Side-chain edits to a nanobody against a peptide chain release factor-like protein

The target, a peptide chain release factor-like protein from Planctomycetota: MHPAALDDDSLLEDCDETRTRRGGPGGQHRNKVETAVVLLHRPTGIAAEASERRSQAENRAVAVERLRLRLALEHREPVGEKPTALWRSRVRDGRLAIAIRHRDYPTLIAEAFDQLQAAGFRTASAAAALGVTTSQLIGLFRRSGPAWTAVNNARATAGLRRWA

The starting binder, a nanobody (VHH): QVQLVESGGGLVQAGASLRLSCAASGSTSFFRGATVGWYRQAPGKQRELVAAINSDGDTTNYADSVKGRFTISRDRAKNMVYLQMNSLKPEDTAVYYCNFELPLFDGSFQSWGQGTQVTVSS

In silico complex, binder last:
């Protein structure tokens, strides 16, 4: 299972957390109490931070959300023979339905990205394996700037044209 | 919080060796997961990278001015990073700082030590 697919509690069991003040060492940045949260996902070394909320609890929730997206974009897992139950639940009549802010968006990105890697980043092959159109698959990544950048960088590394 | 303390500096003659140590305390998993670098700053000059080592310890890089003379290494279990400085020259005189850097979505999570003075006399 891709780590981006774990629930919050399970994901956090593999993370270390620390608190910090924004602004760096020896700095004059004293506008914030130590409410900023940094999470480190130990198995992958991927980290995320949040500091814009008023409480540590709120910042932790934002940091978890950011960590999921980074994991989805930067960590690859092998694909299974069939799309996951979550993926299939979001496909109706060949169409994929999810909002960018939905909790499951990073999990769907992780699955789509893994399938793209397995297909050598050839869009048609990955879309067929996922049961969606190429337009739907591209649209999933277009919804997020970081996701769009990551997939196009991976395509370029594979010698393919960036999506337009 | 991660705290870094440098040690091992001093006054030596040209041609001598020194070994600098950087010790991490606090939330040390963030140190173990990060790229660690040695930087130096001579009077009136900007801080410059001397050497860096990745979290696994298998990738290093060095400033051209120290290649072949300096070696960076780390002991992950002890949360230590070292800089072995051989064949020291007067131009190596500077305050040496340890830093870790852990990439974030926007920017990085960093911490710096207070520095240790290295003075190389001719």
């Amino acid at each position: 299972m891709h780590p981006a697919a774990l629930d919050d509690d399970s994901l956090l069991e593999d993370c270390d957390e620390t608190r910090t003040r924004r602004g760096g060492p020896g700095g004059q940045h004293r506008n914030k109490v130590e409410t900023a949260v940094v999470l480190l996902h130990r198995p992958t070394g991927i980290a995320a931070e949040a500091s814009e909320r008023r409480s540590q609890a709120e910042n932790r929730a934002v940091a978890v959300e950011r960590l999921r997206l980074r994991l989805a974009l930067e960590h690859r897992e092998p694909v299974g023979e069939k799309p996951t139950a979550l993926w299939r639940s979001r496909v109706r009549d060949g169409r994929l339905a999810i909002a960018i802010r939905h909790r499951d968006y990073p999990t769907l990105i992780a699955e789509a990205f893994d399938q793209l890697q397995a297909a050598g980043f050839r869009t048609a092959s990955a879309a067929a394996a996922l049961g969606v159109t190429t337009s739907q698959l591209i649209g999933l990544f277009r919804r997020s700037g970081p996701a769009w950048t990551a997939v196009n960088n991976a395509r370029a590394t594979a010698g393919l044209r960036r999506w337009a | 919080q991660v705290q870094l303390v440098e040690s091992g500096g001093g006054l030596v003659q040209a041609g001598a060796s020194l070994r600098l140590s950087c010790a991490a305390s606090g939330s040390t998993s963030f140190f173990r997961g990060a790229t660690v670098g040695w930087y130096r700053q001579a009077p009136g000059k900007q801080r410059e990278l001397v050497a860096a080592i990745n979290s696994d310890g298998d990738t290093t890089n060095y400033a051209d001015s120290v290649k072949g003379r300096f070696t960076i290494s780390r002991d992950r279990a002890k949360n230590m990073v070292y800089l072995q400085m051989n064949s020291l020259k007067p131009e190596d005189t500077a305050v040496y700082y340890c830093n870790f850097e852990l990439p974030l979505f926007d920017g990085s999570f960093q911490s710096w030590g207070q520095g240790t003075q290295v003075t190389v006399s001719s």

Residues are numbered sequentially along each chain, not by an antibody scheme. All structures and binding outcomes here are computed, and none is measured.

The site lies mostly on the target's strands, at Asp16 to Thr20, Val38 to Leu40 and Gly45 to Glu49, with helical Arg66 and Arg70 alongside. The nanobody's CDR1 loop meets the first two stretches, while CDR3 reaches across all three to the helix. Each mutant is made from the best design so far, the incumbent, and compared with it.

1. Problem: What does Phe105→Gln do in CDR3? Solution: The modelled interface improves, and this mutant becomes the incumbent. Phenylalanine rests against the target's Leu69, Arg70 and Pro146. Glutamine instead lies along Arg66 and Arg70 and hydrogen-bonds to the backbone of Glu49. A neutral amide plausibly suits these charged surroundings, where it can make a bond that the ring cannot.

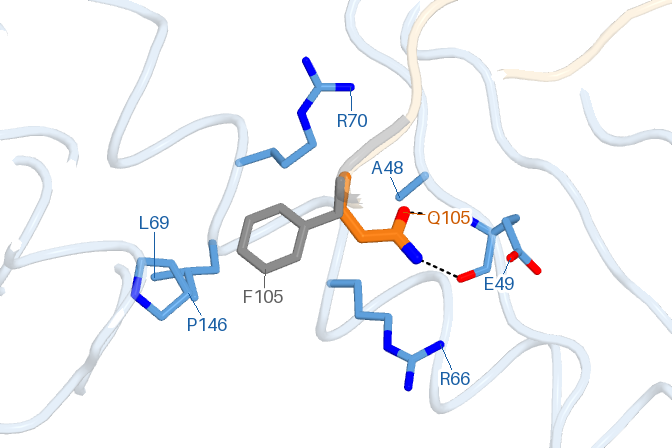
Phe105→Gln near the target's Glu49, Arg66 and Arg70, with the old side chain gray, the new one orange and target residues blue. The close-ups each come from a single predicted structure, whose polar contacts are dashed; the text goes by what most predictions agree on, which may be fewer bonds.

2. Problem: How does the neighboring edit Leu104→Glu fare? Solution: It is predicted to bind far worse and is dropped. Leucine covers the target's Ala47, Ala48 and Glu49, whereas the mutant cannot be placed reliably. Likely costs are stripping water from a carboxylate over the alanines and bringing it close to the negative Glu49.

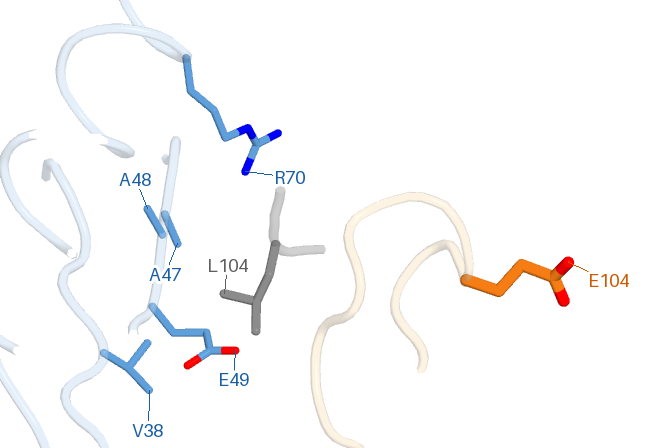
Leu104→Glu overlaid on the incumbent's pose, by the target's Ala47, Ala48 and Glu49.

3. Problem: What follows from Gly33→Met in CDR1? Solution: The edit is computed to be favorable and joins Gln105 in the incumbent. Glycine has no lasting contact with the target, while methionine reaches its Leu40 and Gly45. The flexible, nonpolar side chain probably helps by covering more hydrophobic surface.

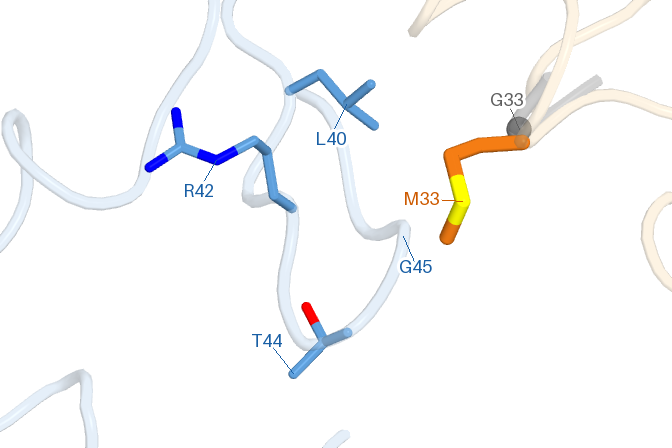
Gly33→Met with the target's Leu40, Arg42 and Gly45.

4. Problem: What if Phe30→Tyr in CDR1 comes with Leu102→Lys and Phe109→Tyr in CDR3? Solution: The mutant comes out far behind in the prediction, and none of the edits is kept. In the incumbent, Phe30 spans two target strands, Leu102 touches the target's Ala47, and Phe109 covers its Thr18, Thr20 and Val38. No dependable pose emerges for the mutant. Two hydroxyls and a charge may be hard to bury here, but their effects cannot be separated.

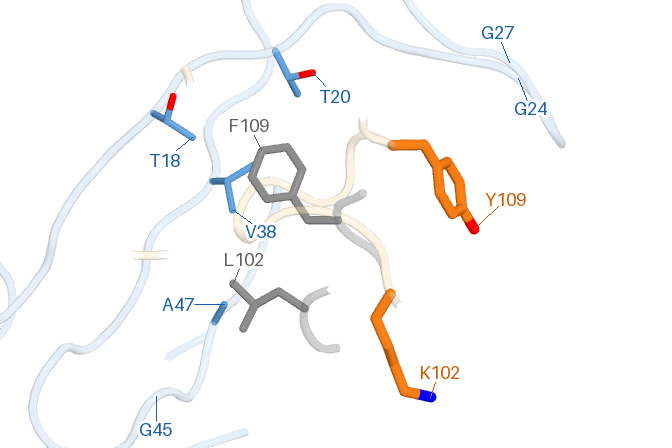
Leu102→Lys and Phe109→Tyr overlaid on the incumbent's pose, by the target's Thr18, Thr20, Val38 and Ala47.

5. Problem: Where does Ser29→Met, in CDR1, leave the design? Solution: The modelled interface deteriorates sharply, so serine stays. Ser29 hydrogen-bonds to the target's Asp16, and with methionine the binder's placement becomes uncertain. A small hydroxyl is a natural partner for a carboxylate, so losing it, adding bulk, or both may be responsible.

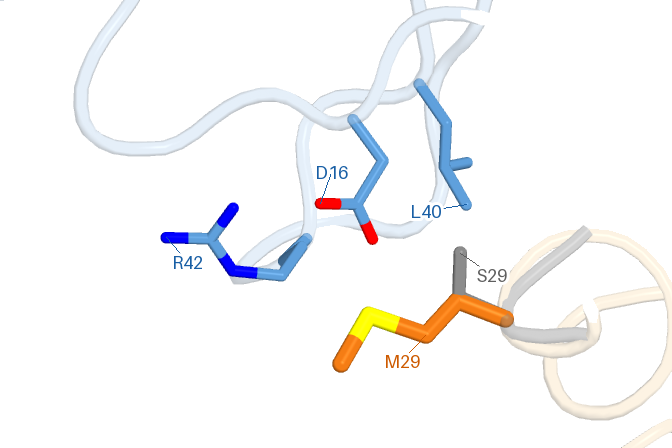
Ser29→Met overlaid on the incumbent's pose, by the target's Asp16, Leu40 and Arg42.

6. Problem: What is the effect of Leu102→Met in CDR3? Solution: It is predicted to diminish binding greatly, and the incumbent stands. Leucine touches the target's Ala47, while methionine touches both Ala47 and Leu40, so the contacts do not explain the loss. Perhaps leucine's branched, less flexible shape matters more than reach.

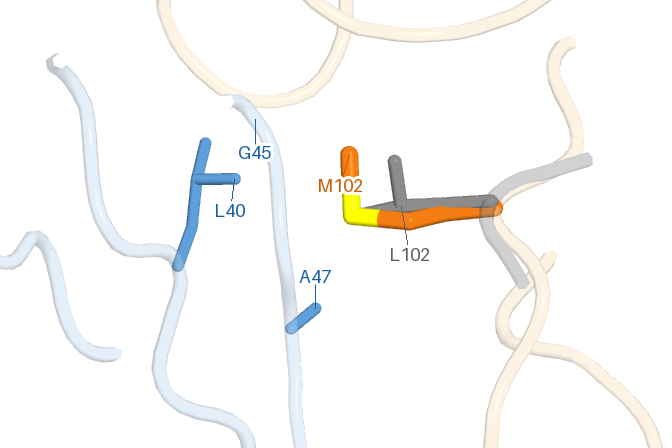
Leu102→Met with the target's Leu40, Gly45 and Ala47.

7. Problem: What does Ser55→Arg do in CDR2? Solution: Predicted binding is about the same, and the edit is not adopted. Serine makes no consistent contact, and arginine only grazes the target's Thr44 and Gly45. The position seems to lie at the rim, where a long, charged side chain can remain in water.

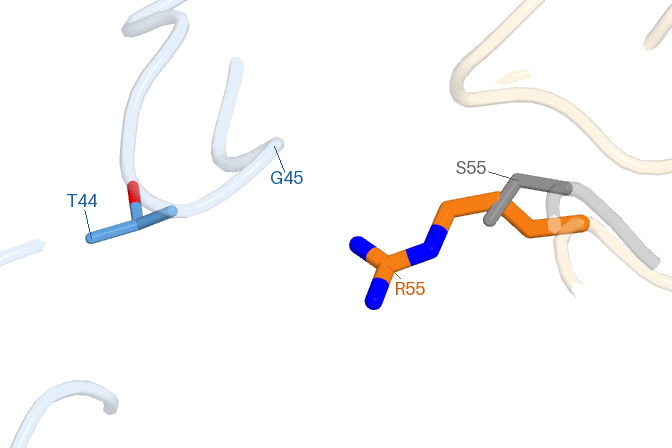
Ser55→Arg with the target's Thr44 and Gly45.

8. Problem: How does Ser27→Arg in CDR1 fare together with Leu102→Phe and Phe109→Tyr in CDR3? Solution: The combination is computed to be strongly unfavorable and is discarded. Beforehand, Ser27 brushes the target's Glu17 and Thr18, Leu102 meets its Ala47, and Phe109 lies over its Thr18, Thr20 and Val38. Afterwards there is no trustworthy pose. All three side chains grow, so crowding is plausible, though no single edit can be blamed.

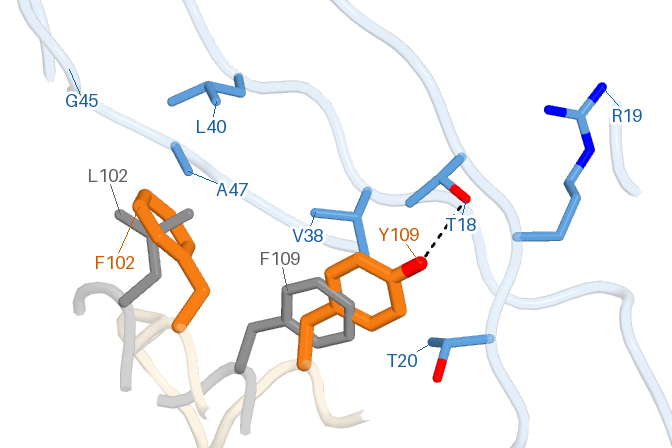
Leu102→Phe and Phe109→Tyr with the target's Thr18, Thr20, Val38 and Ala47.

9. Problem: What happens with Phe109→Ile in CDR3? Solution: This mutant is predicted to bind much worse, so phenylalanine remains. Of the ring's target partners, Thr18, Thr20 and Val38, isoleucine retains only Val38. It is still hydrophobic, but apparently too short to bridge the two strands.

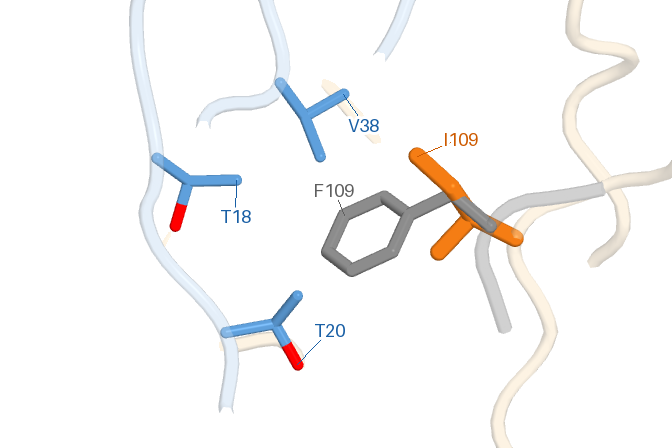
Phe109→Ile with the target's Thr18, Thr20 and Val38.

10. Problem: What comes of Phe30→Leu in CDR1? Solution: In the prediction it comes out far behind the incumbent, which is retained. The ring lies against the target's Asp16, Glu17 and Thr18 on one strand and Val38, Leu39 and Leu40 on the next. The leucine mutant finds no reliable placement, suggesting that this patch needs a broad, flat side chain.

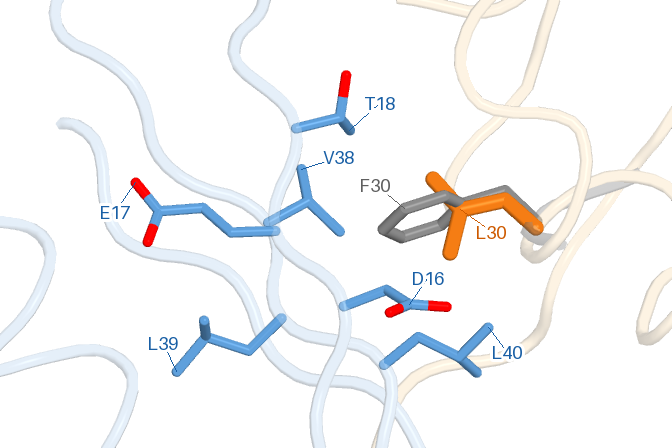
Phe30→Leu overlaid on the incumbent's pose, by the target's Asp16 to Thr18 and Val38 to Leu40.

11. Problem: How does Phe109→Tyr behave alone? Solution: The edit is computed to be unfavorable, though less so than isoleucine, and is not kept. Tyrosine preserves contact with the target's Thr18 and Val38 but loses Thr20, perhaps because its hydroxyl shifts the ring. Mutants 4 and 8 contain this edit and fall further, so their other edits probably add costs.

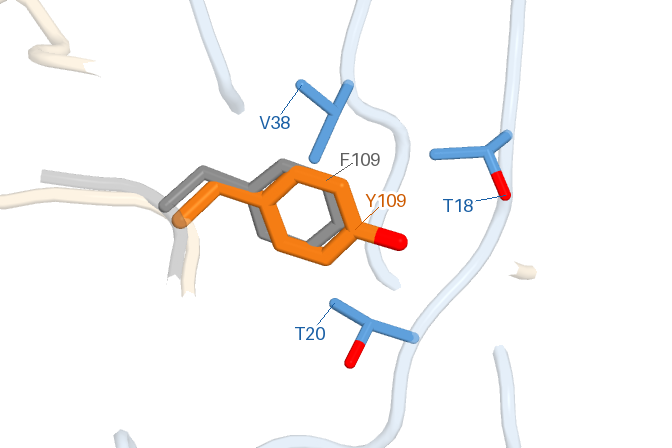
Phe109→Tyr with the target's Thr18, Thr20 and Val38.

12. Problem: What do Ser27→Asp, Ser55→Arg and Leu104→Val, one in each CDR, do together? Solution: They are predicted to boost binding, and all three enter the incumbent. Where Ser27 only skims the target, Asp27 rests against its Thr18 and hydrogen-bonds to it. Arg55 again just brushes the target's Thr44 and Gly45, and Val104, like leucine, covers its Ala47, Ala48 and Glu49. Since Arg55 alone changes little, the aspartate's bond or valine's compact fit is the likelier cause, but neither is isolated.

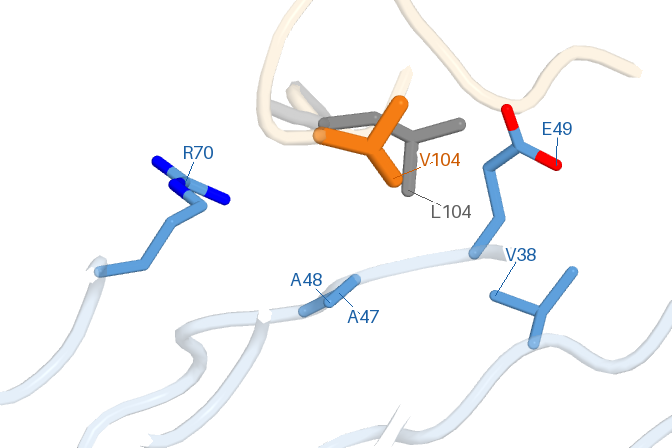
Leu104→Val with the target's Ala47, Ala48 and Glu49.

13. Problem: What results from Gln105→Lys in CDR3? Solution: The modelled interface deteriorates severely, and glutamine stays. The hydrogen bond to the target's Glu49 backbone and the packing along Arg66 and Arg70 give way to a positive charge close to Arg66. Repulsion probably compounds the loss of those contacts.

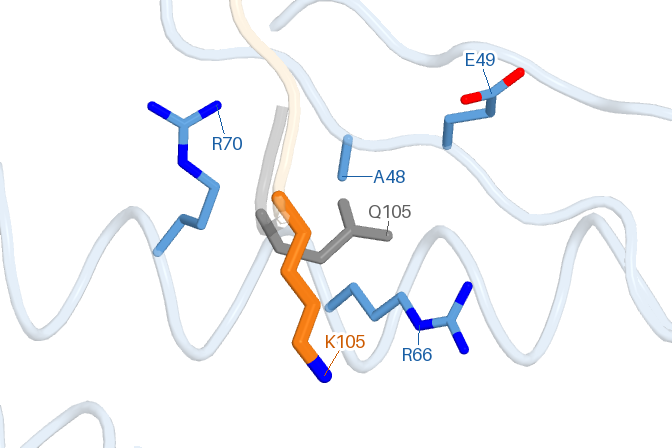
Gln105→Lys with the target's Glu49, Arg66 and Arg70.

14. Problem: What if Asp27→Glu in CDR1 accompanies Leu102→Tyr and Phe109→Leu in CDR3? Solution: Far worse binding is predicted, and the incumbent is unchanged. The edits alter the side chains that bond to the target's Thr18, touch Ala47, and span Thr18, Thr20 and Val38, respectively. The new pose is too uncertain to interpret. A longer acid, a bulkier residue at 102 or the missing ring at 109 could each spoil the fit.

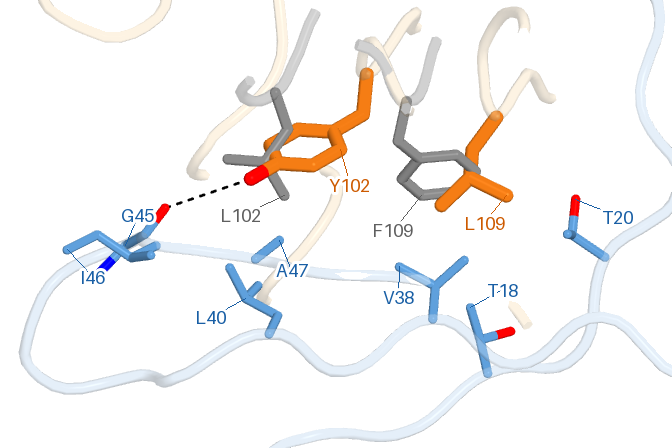
Leu102→Tyr and Phe109→Leu with the target's Thr18, Thr20, Val38 and Ala47.

15. Problem: How does Val104→Thr fare in CDR3? Solution: It comes out roughly level in the prediction, so valine is retained. Threonine has a similar shape, covers the same target residues, Ala47, Ala48 and Glu49, and adds a hydrogen bond to Glu49. That bond may merely repay the cost of taking the hydroxyl out of water.

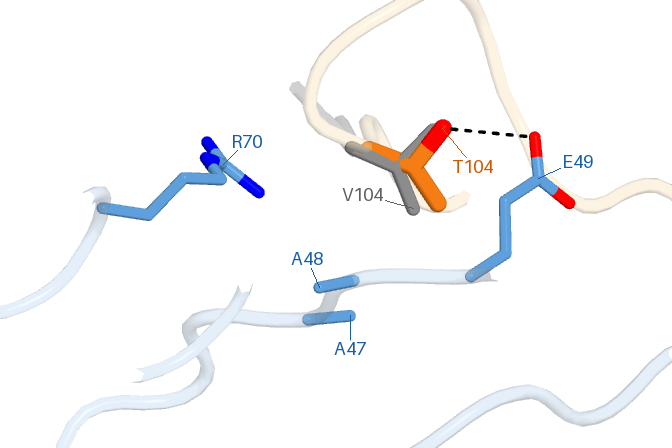
Val104→Thr with the target's Ala47, Ala48 and Glu49.

The best design overall is mutant 12, which carries Ser27→Asp, Gly33→Met, Ser55→Arg, Leu104→Val and Phe105→Gln. It is predicted to bind far better than the starting nanobody, and its interface is modelled with confidence.

Its sequence: QVQLVESGGGLVQAGASLRLSCAASGDTSFFRMATVGWYRQAPGKQRELVAAINRDGDTTNYADSVKGRFTISRDRAKNMVYLQMNSLKPEDTAVYYCNFELPVQDGSFQSWGQGTQVTVSS

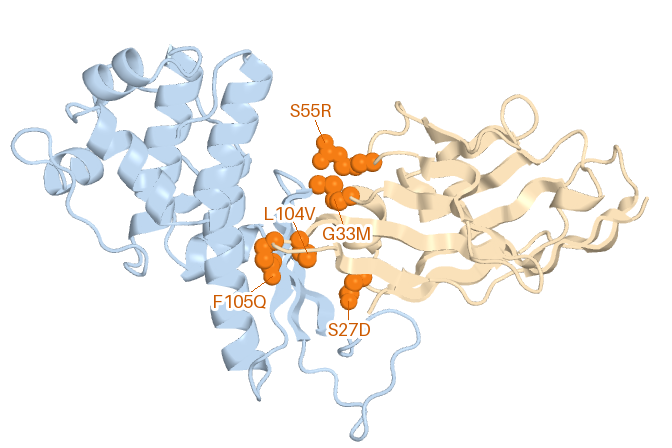
The whole final complex, with the target pale blue, the binder pale orange and the side chains that differ from the start as orange spheres.

What, then, does this target want from a binder? The predictions favor closely fitted nonpolar side chains across its strands: the binder's Phe30 and Phe109 as flat bridges, Leu102 over the target's Ala47, and Met33 against its Leu40, Arg42 and Gly45. Binder position 104 accommodates uncharged leucine, valine or threonine, while position 55 appears indifferent between serine and arginine.

Around this core, the predictions favor specific polar partners: Ser29 for the target's Asp16, and neutral Gln105 for its Glu49 backbone. Asp27 bonds to the target's Thr18, though its support comes only from a combined mutant. The binder's Gln1, Pro103 and Trp112 also make contacts, but their importance is untested.

The predictions argue against glutamate at 104, lysine at 105, methionine at 29 or 102, a smaller aliphatic side chain in place of either bridging ring, and even an added hydroxyl at 109.